# Mutating a nanobody against HisIE

The target was the bacterial histidine biosynthesis bifunctional protein HisIE.

Target sequence, possibly a single domain: MTNYKIDFSKGLVPAILQDNQTKQVLMLGYMNQEAFDKTIEDGVVCFYSRSKQRLWTKGETSGHTQRVKDIHVDCDNDTILIDVIPNGPTCHTGSPKLF

Starting nanobody, numbered sequentially along the chain: QVQLVESGGGLVQAGGSLRLSCAVSGRVSFYAPVGWFRQAPGKEREFVATIRLSTGKTLYADSVKGRFTISRDTAKNMVFLQMNSLKIEDTALYYCAVPEGVLGKGYYNPNKFDYWGQGTQVTVSS

A model of the two together, with the target as the first chain:
């Protein structure tokens, strides 16, 4: 088990979602401490929207939430990589990936 | 793959104490919960306690609050259940379990846990 400390003191931290099985990068979002804590508590990815200035759970409208398999932090503790088990397409057009 | 091994069960008189251990091996997320569950003969498995490894946050079934304490040693990949003031109704096969990934809500529901040990028997006599 790996213990990470993520530094949210300088603002939002980028969070990259990666398909746990294929290792394909699915999307990039941003988190504050509250979004990160909610991600752990709910077991699905929650971001902070700068434009709407609120939390949002990825897929909360479509039902295509991103279940968390594990979380990793880069060596500078300023970028989060989340291995996810996707529940349906990541993109609203039905695509399995955003990129 | 994840493996779980429970130990510490045995025969104890009512009012006594036992400490159960769960050795966790394999790839388990630091953010995952570990749960203790129990099953008495003829009954369904029931929730006893959970601990989230990353925060140490705990939850207990009402029937064990104040008597049982779940704890962790993340460096040794161990989870413990200290059982005090044991009652005859605590007699059961005790299991530890972890989910696939980081389980959110439903941490009290055994159907949300994917990996289980073989269990350790606790028998409380009068």
């Amino acid at each position: 088990m790996t213990n990470y400390k993520i530094d949210f003191s300088k603002g939002l931290v980028p969070a990259i979602l990666q398909d746990n099985q294929t290792k394909q990068v699915l999307m990039l979002g941003y988190m504050n401490q509250e979004a990160f804590d909610k991600t752990i508590e709910d077991g699905v990815v929650c971001f902070y929207s700068r434009s709407k200035q609120r939390l949002w759970t990825k897929g909360e409208t479509s039902g295509h939430t991103q279940r968390v398999k594990d979380i990793h932090v880069d060596c500078d503790n300023d970028t989060i990589l989340i291995d996810v088990i996707p529940n349906g397409p990541t993109c609203h057009t039905g695509s399995p990936k955003l990129f | 793959q994840v493996q779980l091994v429970e130990s510490g069960g045995g025969l104890v008189q009512a009012g006594g104490s036992l400490r159960l251990s769960c050795a966790v091996s394999g790839r388990v997320s630091f953010y995952a919960p570990v749960g203790w569950f129990r099953q008495a003969p003829g009954k369904e498995r029931e929730f006893v306690a959970t601990i989230r490894l990353s925060t140490g946050k705990t939850l207990y079934a009402d029937s064990v609050k104040g008597r049982f304490t779940i704890s962790r040693d993340t460096a040794k990949n161990m989870v413990f259940l200290q059982m005090n003031s044991l009652k005859i109704e605590d007699t059961a096969l005790y299991y530890c379990a972890v989910p696939e990934g980081v389980l959110g809500k439903g941490y009290y529901n055994p159907n949300k846990f994917d990996y289980w040990g073989q269990g350790t028997q606790v028998t409380v006599s009068s």

Every structure and binding outcome here was predicted by computer rather than measured.

1. Y31→K + G104→Q was predicted to weaken binding greatly relative to the starting design. In the nanobody's CDR1 loop, Y31 had rested against the target's F36, I40 and I71, while G104 in CDR3 only grazed target residues E41 to G43. The mutant could not be placed reliably on the target. A charged lysine probably suited that hydrophobic patch poorly, though the glutamine may have contributed.

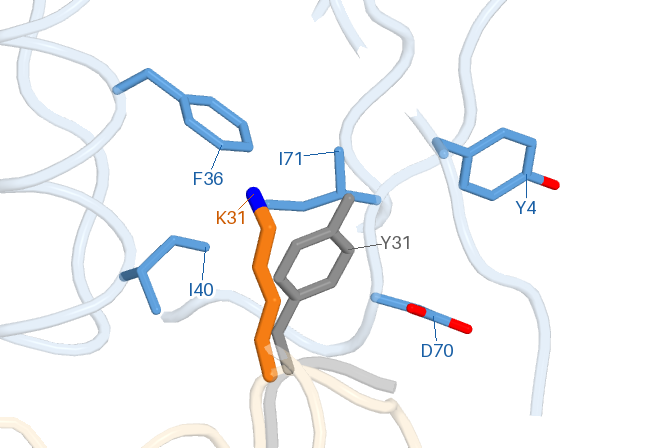
Y31→K overlaid on the earlier design's pose, with the old side chain gray, the new one orange and target residues, including F36, I40 and I71, blue. Each close-up shows one of several predicted models, with close polar atoms joined by dashes; the description keeps to bonds found in a majority of the models.

2. With S29→G + E100→R, computed binding went down sharply. The nanobody's S29 had hydrogen-bonded to target D70, and its E100 had formed a salt bridge with target K69. No dependable complex emerged, but chemistry suggests two problems: glycine lacks serine's hydroxyl, and arginine would bring a positive charge up to a lysine.

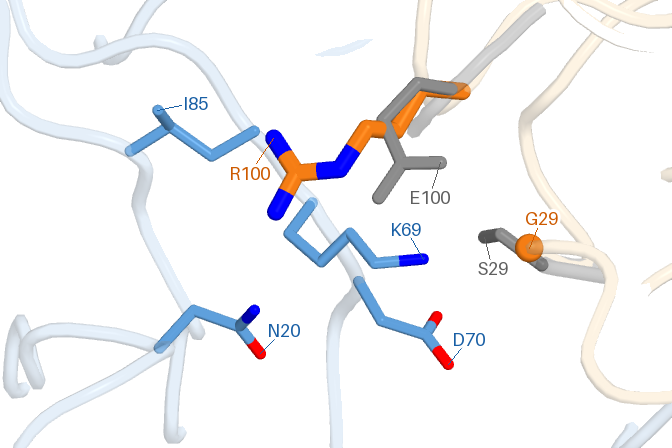
S29→G + E100→R superimposed on the earlier pose, with target N20, K69, D70 and I85.

3. S29→R + V102→I underperformed the starting design in silico. V102 in CDR3 had lain against target I40 and V68, with a hydrogen bond joining its backbone to that of V68. Arginine might seem a natural partner for target D70, but it may have been too long to replace serine's short hydrogen bond. The mutant's placement was uncertain, and neither mutation could be singled out.

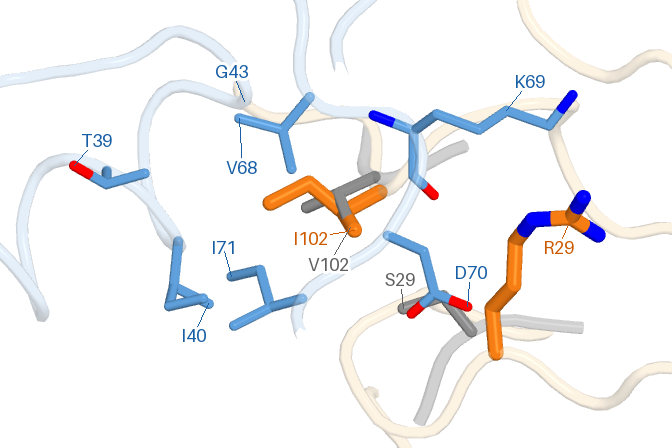
S29→R + V102→I among target residues including I40, V68 and D70.

4. F30→H + G104→Y came out far behind in the prediction. The nanobody's F30 had leaned on M1 and N3 at the target's N-terminus. Histidine offers a smaller, more polar ring there, and tyrosine adds bulk where CDR3 had a flexible glycine. Either could have hurt, and there was no trustworthy model of the complex to consult.

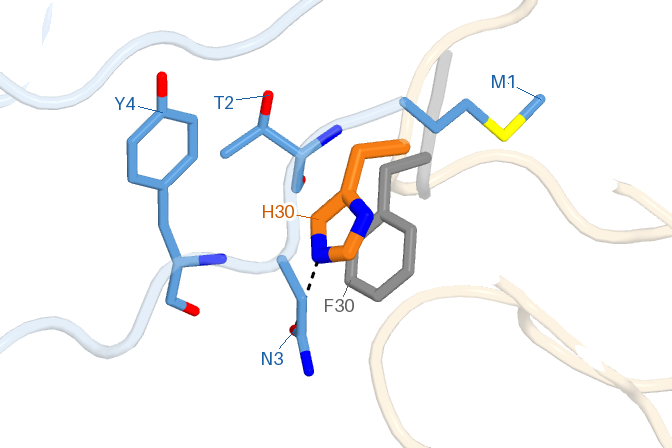
F30→H beside target residues M1 to Y4.

5. V28→N + L103→F was inferior by the score. Both nanobody positions lay at the fringe of the interface, V28 brushing target M1 and L103 brushing target I40 and G43. Such light contacts did not explain why the mutant lacked a well-defined position on the target.

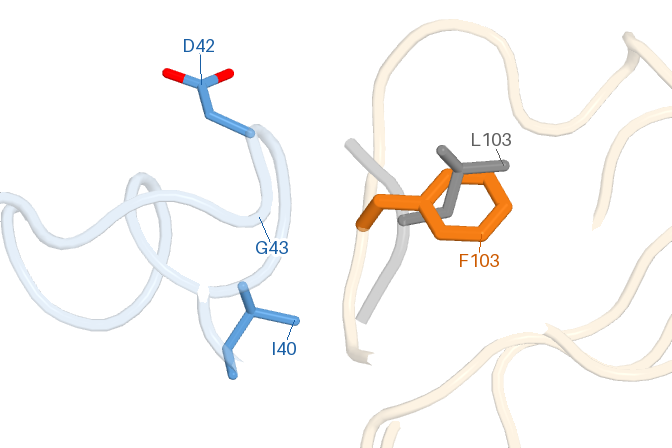
L103→F with target I40, D42 and G43.

6. E100→S + V102→A was predicted to weaken binding substantially. Serine removed the charge that had paired with target K69, and alanine shortened the side chain that had met target I40 and V68. Trimming both CDR3 residues probably left the loop too little to hold on with, although the modelled arrangement was too uncertain to confirm this.

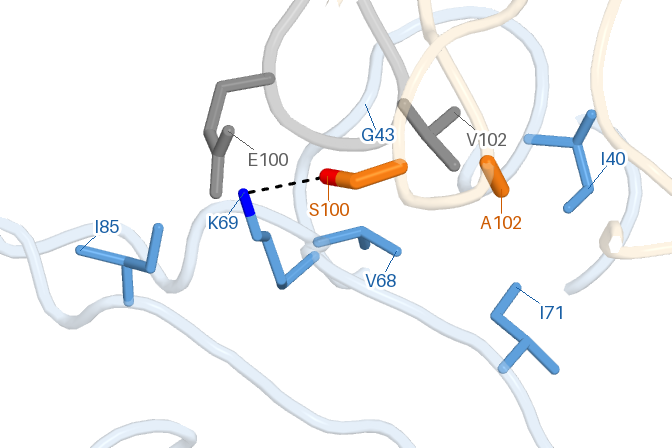
E100→S + V102→A with target residues including I40, V68 and K69.

7. Computed binding fell with F30→Y + G104→L, leaving the starting sequence as the best design so far. Tyrosine added a hydroxyl to the ring that had faced target M1 and N3, and leucine replaced the glycine near target D42. With no convincing complex, the cost could have come from the extra polarity, the loss of glycine or both.

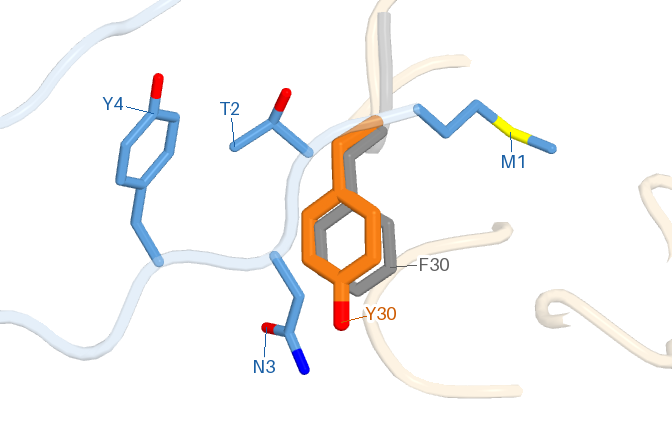
F30→Y laid over the earlier pose, next to target M1 to Y4.

8. E100→Y was predicted to strengthen binding and became the best design so far. The salt bridge to target K69 disappeared, but the tyrosine lay against both K69 and I85 of the target, hydrogen-bonded to target N20 and made a backbone hydrogen bond to K69. Lysine has a long hydrocarbon stem beneath its charge. A ring that could cover this stem and reach a polar partner was apparently worth more than the charge pair.

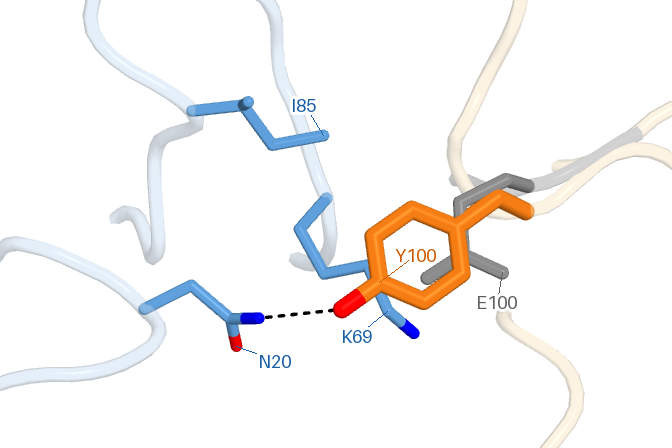
E100→Y with target N20, K69 and I85.

9. G56→S + Y100→E underperformed the new Y100 design in silico. Position 56 in CDR2 made no consistent target contact as either residue. The restored glutamate recovered its salt bridge with target K69 but gave up target N20 and I85, and contacts with target M1 and T2 were lost elsewhere. Given the previous mutant, removing the tyrosine was the likelier cause.

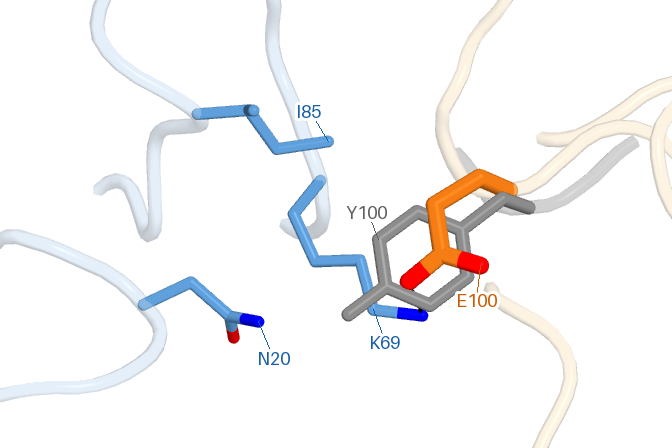
Y100→E beside target N20, K69 and I85.

10. Y31→W left computed binding about level and was not kept. Tryptophan preserved the contacts with target F36, I40 and I71, reached target Y4 and hydrogen-bonded to the I71 backbone. Meanwhile the nanobody's F30 traded target T2 and N3 for Y4, and its L53 let go of target M1. The gains and losses may have cancelled.

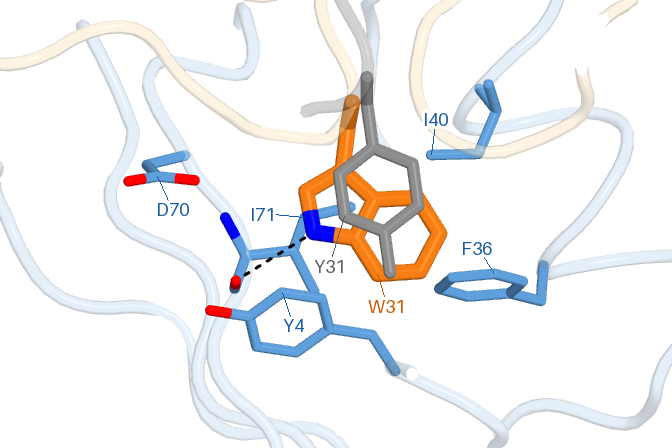
Y31→W with target Y4, F36, I40, D70 and I71.

11. V28→L + Y31→S fell far behind the Y100 design in the prediction. The nanobody's V28 had only skimmed target M1, whereas its Y31 had covered target F36, I40 and I71. No reliable bound structure was found. Serine is small and polar, so losing the ring seems the more plausible cause, as it did with lysine.

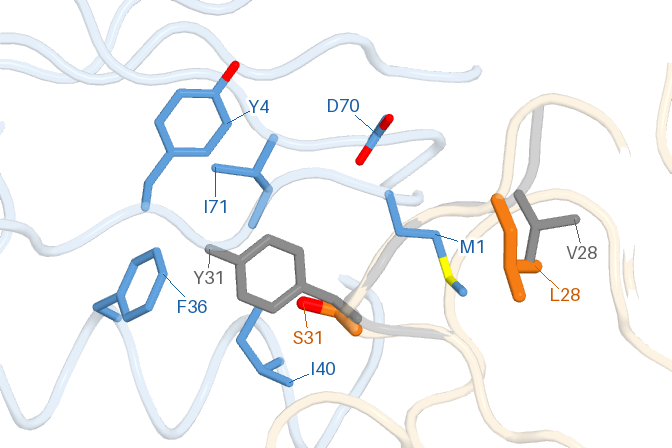
V28→L + Y31→S overlaid on the earlier pose, with target residues including M1, F36, I40 and I71.

12. G101→D + G104→P was markedly inferior by the score. Both CDR3 glycines had made only glancing contact. Now D101 formed a salt bridge with target R67, P104 met target D42, and the nanobody's K105 gained packing and a backbone hydrogen bond with target E41. These added contacts did not explain the drop. Proline may have strained the loop, or aspartate may have been costly to strip of water.

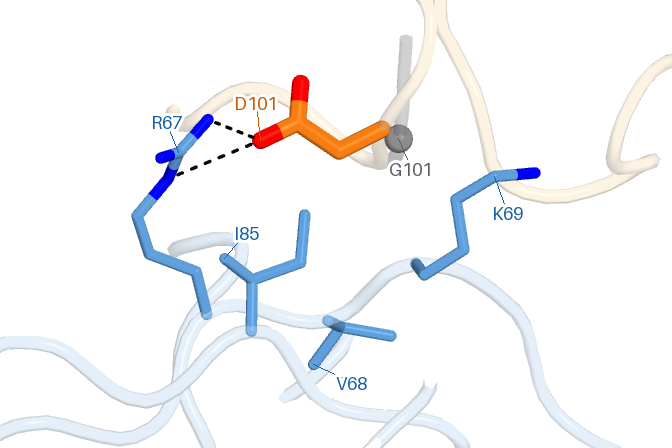
G101→D with target R67, V68, K69 and I85.

13. R52→Q + S54→N, both in CDR2, lowered computed binding. R52 had pressed against target I40, which the shorter glutamine scarcely reached, while position 54 touched it only faintly before and after. Contacts with target M1 and T2 also went. Arginine's long side chain may have mattered as a cover for the target's isoleucine.

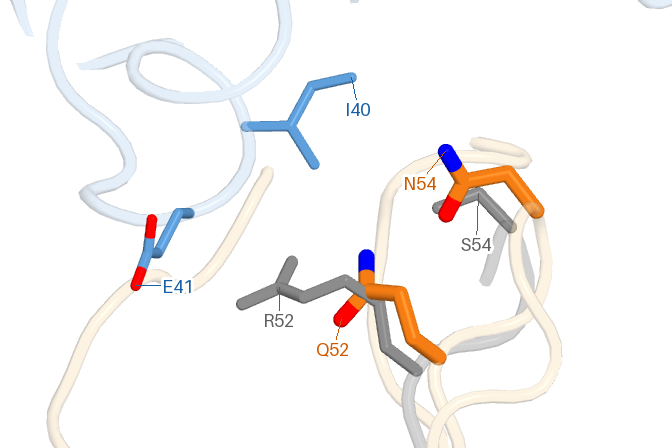
R52→Q + S54→N next to target I40 and E41.

14. S29→M + F30→N underperformed by a wide margin in silico. Methionine could not reproduce serine's hydrogen bond to target D70, and asparagine lacked the ring that had spanned target M1, T2 and N3. The mutant had no credible docked position, perhaps because CDR1 had lost neighbouring footholds together.

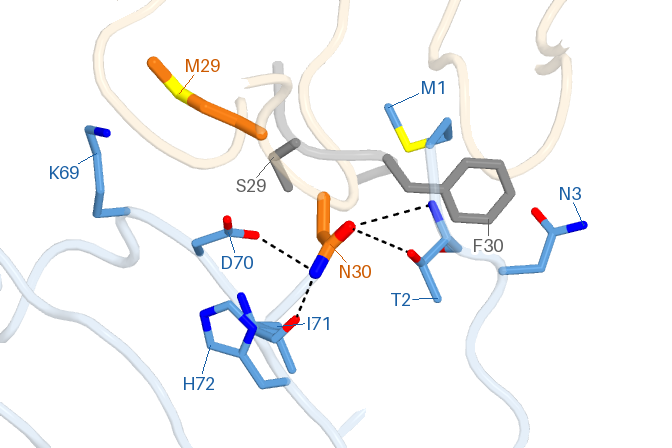
S29→M + F30→N with target residues including M1, T2, N3 and D70.

15. For F30→H + G101→L, the prediction was much weaker binding, so E100→Y remained the only mutation kept. Histidine again replaced the phenylalanine at the target's N-terminus, and leucine went where glycine had sat lightly beside target V68 and K69. Poorer packing in CDR1 or crowding in CDR3 could be responsible, but the complex was too uncertain to tell.

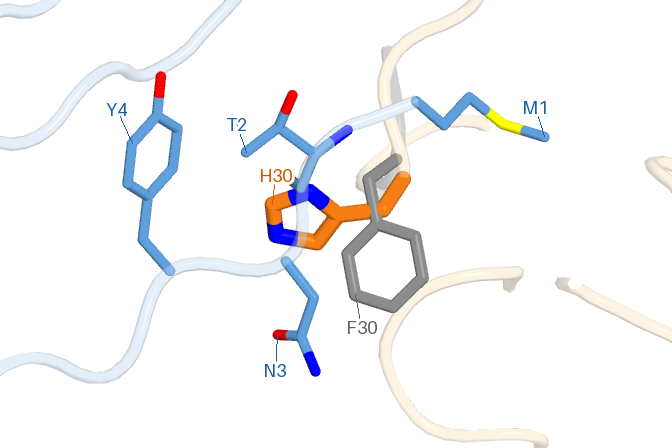
F30→H superimposed on the earlier pose, with target M1 to Y4.

16. G101→T + Y107→Q came out ahead in the prediction, and both mutations joined Y100 in the best design so far. The threonine lightly touched target R67 and I85 as well as V68 and K69. Position 107 in CDR3 had no lasting target contact either way, and the nanobody's Y100 lost its backbone hydrogen bond to target K69. The contacts offered no clear explanation, though either mutation might have favored a useful loop shape.

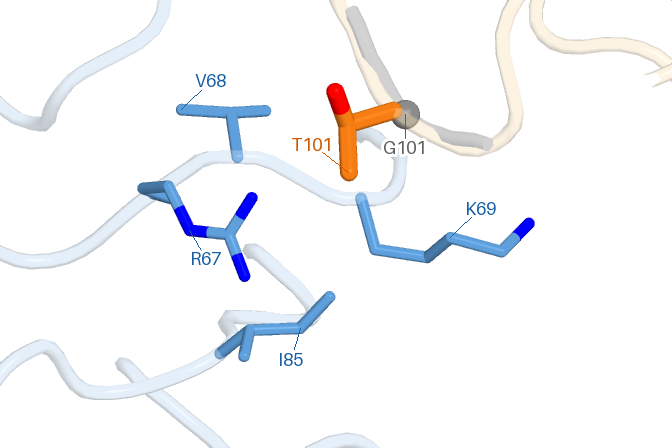
G101→T beside target R67, V68, K69 and I85.

17. Y31→W + V102→I outperformed that design in silico, and both mutations were carried forward. W31 again added target Y4 and a hydrogen bond to the target's I71 backbone. I102 kept valine's contacts, including the backbone pairing with target V68, and extended to target G43. The nanobody's F30 moved from target N3 to Y4, and its V28 and L53 left target M1. Fuller packing around target I40 may explain the gain. However, tryptophan alone had been neutral in an earlier design and isoleucine had lost alongside S29→R, so neither can take sole credit.

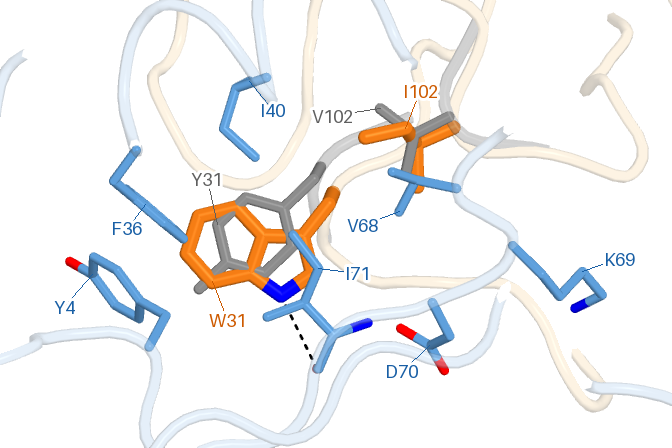
Y31→W + V102→I with target residues including Y4, F36, I40, V68 and I71.

18. A32→G + L53→W made little difference to computed binding and was not adopted. Position 32 in CDR1 had no stable target contact before or after. W53 in CDR2 reached target M1, which leucine had no longer held, but the nanobody's R52 lost a hydrogen bond to the backbone of target I40. One change may have offset the other.

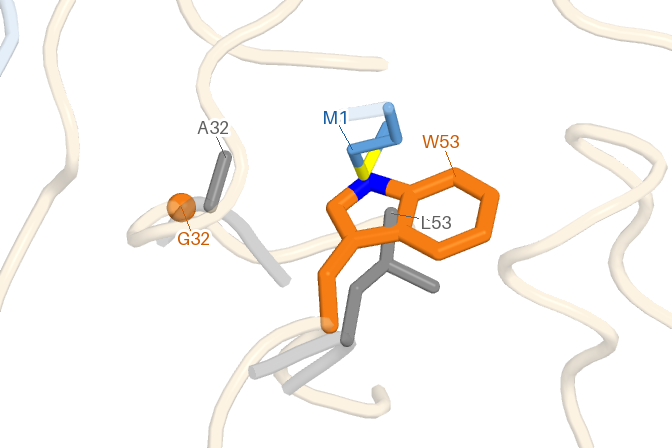
A32→G + L53→W with target M1.

The best design overall was mutant 17, carrying Y31→W + E100→Y + G101→T + V102→I + Y107→Q. It was predicted to bind far better than the starting nanobody, with moderate confidence in the modelled interface.

Final sequence: QVQLVESGGGLVQAGGSLRLSCAVSGRVSFWAPVGWFRQAPGKEREFVATIRLSTGKTLYADSVKGRFTISRDTAKNMVFLQMNSLKIEDTALYYCAVPYTILGKGQYNPNKFDYWGQGTQVTVSS

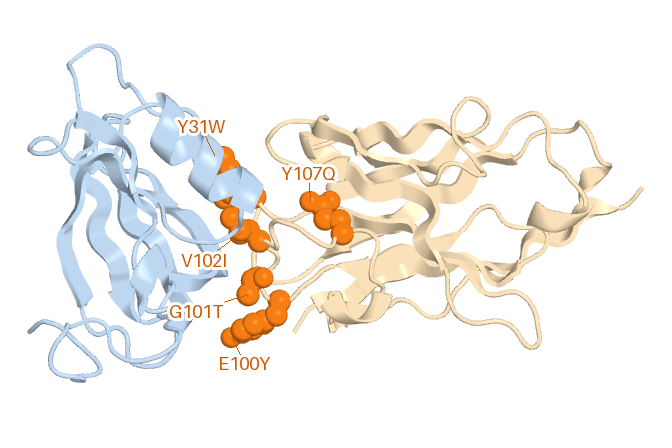
The final complex, with the target pale blue, the nanobody pale orange and the side chains that differ from the start as orange spheres.

Against this target, the predictions favor a binder that covers the hydrophobic surface formed by F36, I40, V68 and I71. That means a large aromatic residue at nanobody position 31 and a branched hydrophobic one at 102, whose backbone pairs with target V68. Tryptophan with isoleucine was the best combination tried. At nanobody position 100, tyrosine is favored over glutamate, apparently because it packs across target K69 and I85 while hydrogen-bonding to N20. This was the only gain traced to a single mutation. T101 and Q107 in the nanobody were favored as a pair, for unclear reasons.

Around that core, the preferred design keeps a small hydrogen-bonding S29 for target D70, an aromatic F30 for target Y4 and a long R52 for target I40. Its positively charged K57 and K105 pair with target E41 and D42, though neither lysine was mutated.

The predictions argue against small or charged residues at nanobody position 31, more polar ones at 30, shrinking 52 or 102, aspartate or leucine at 101, and replacing S29 or G104. Each of these warnings comes from paired mutations and is therefore tentative. Extra contacts alone, even salt bridges, did not guarantee better computed binding.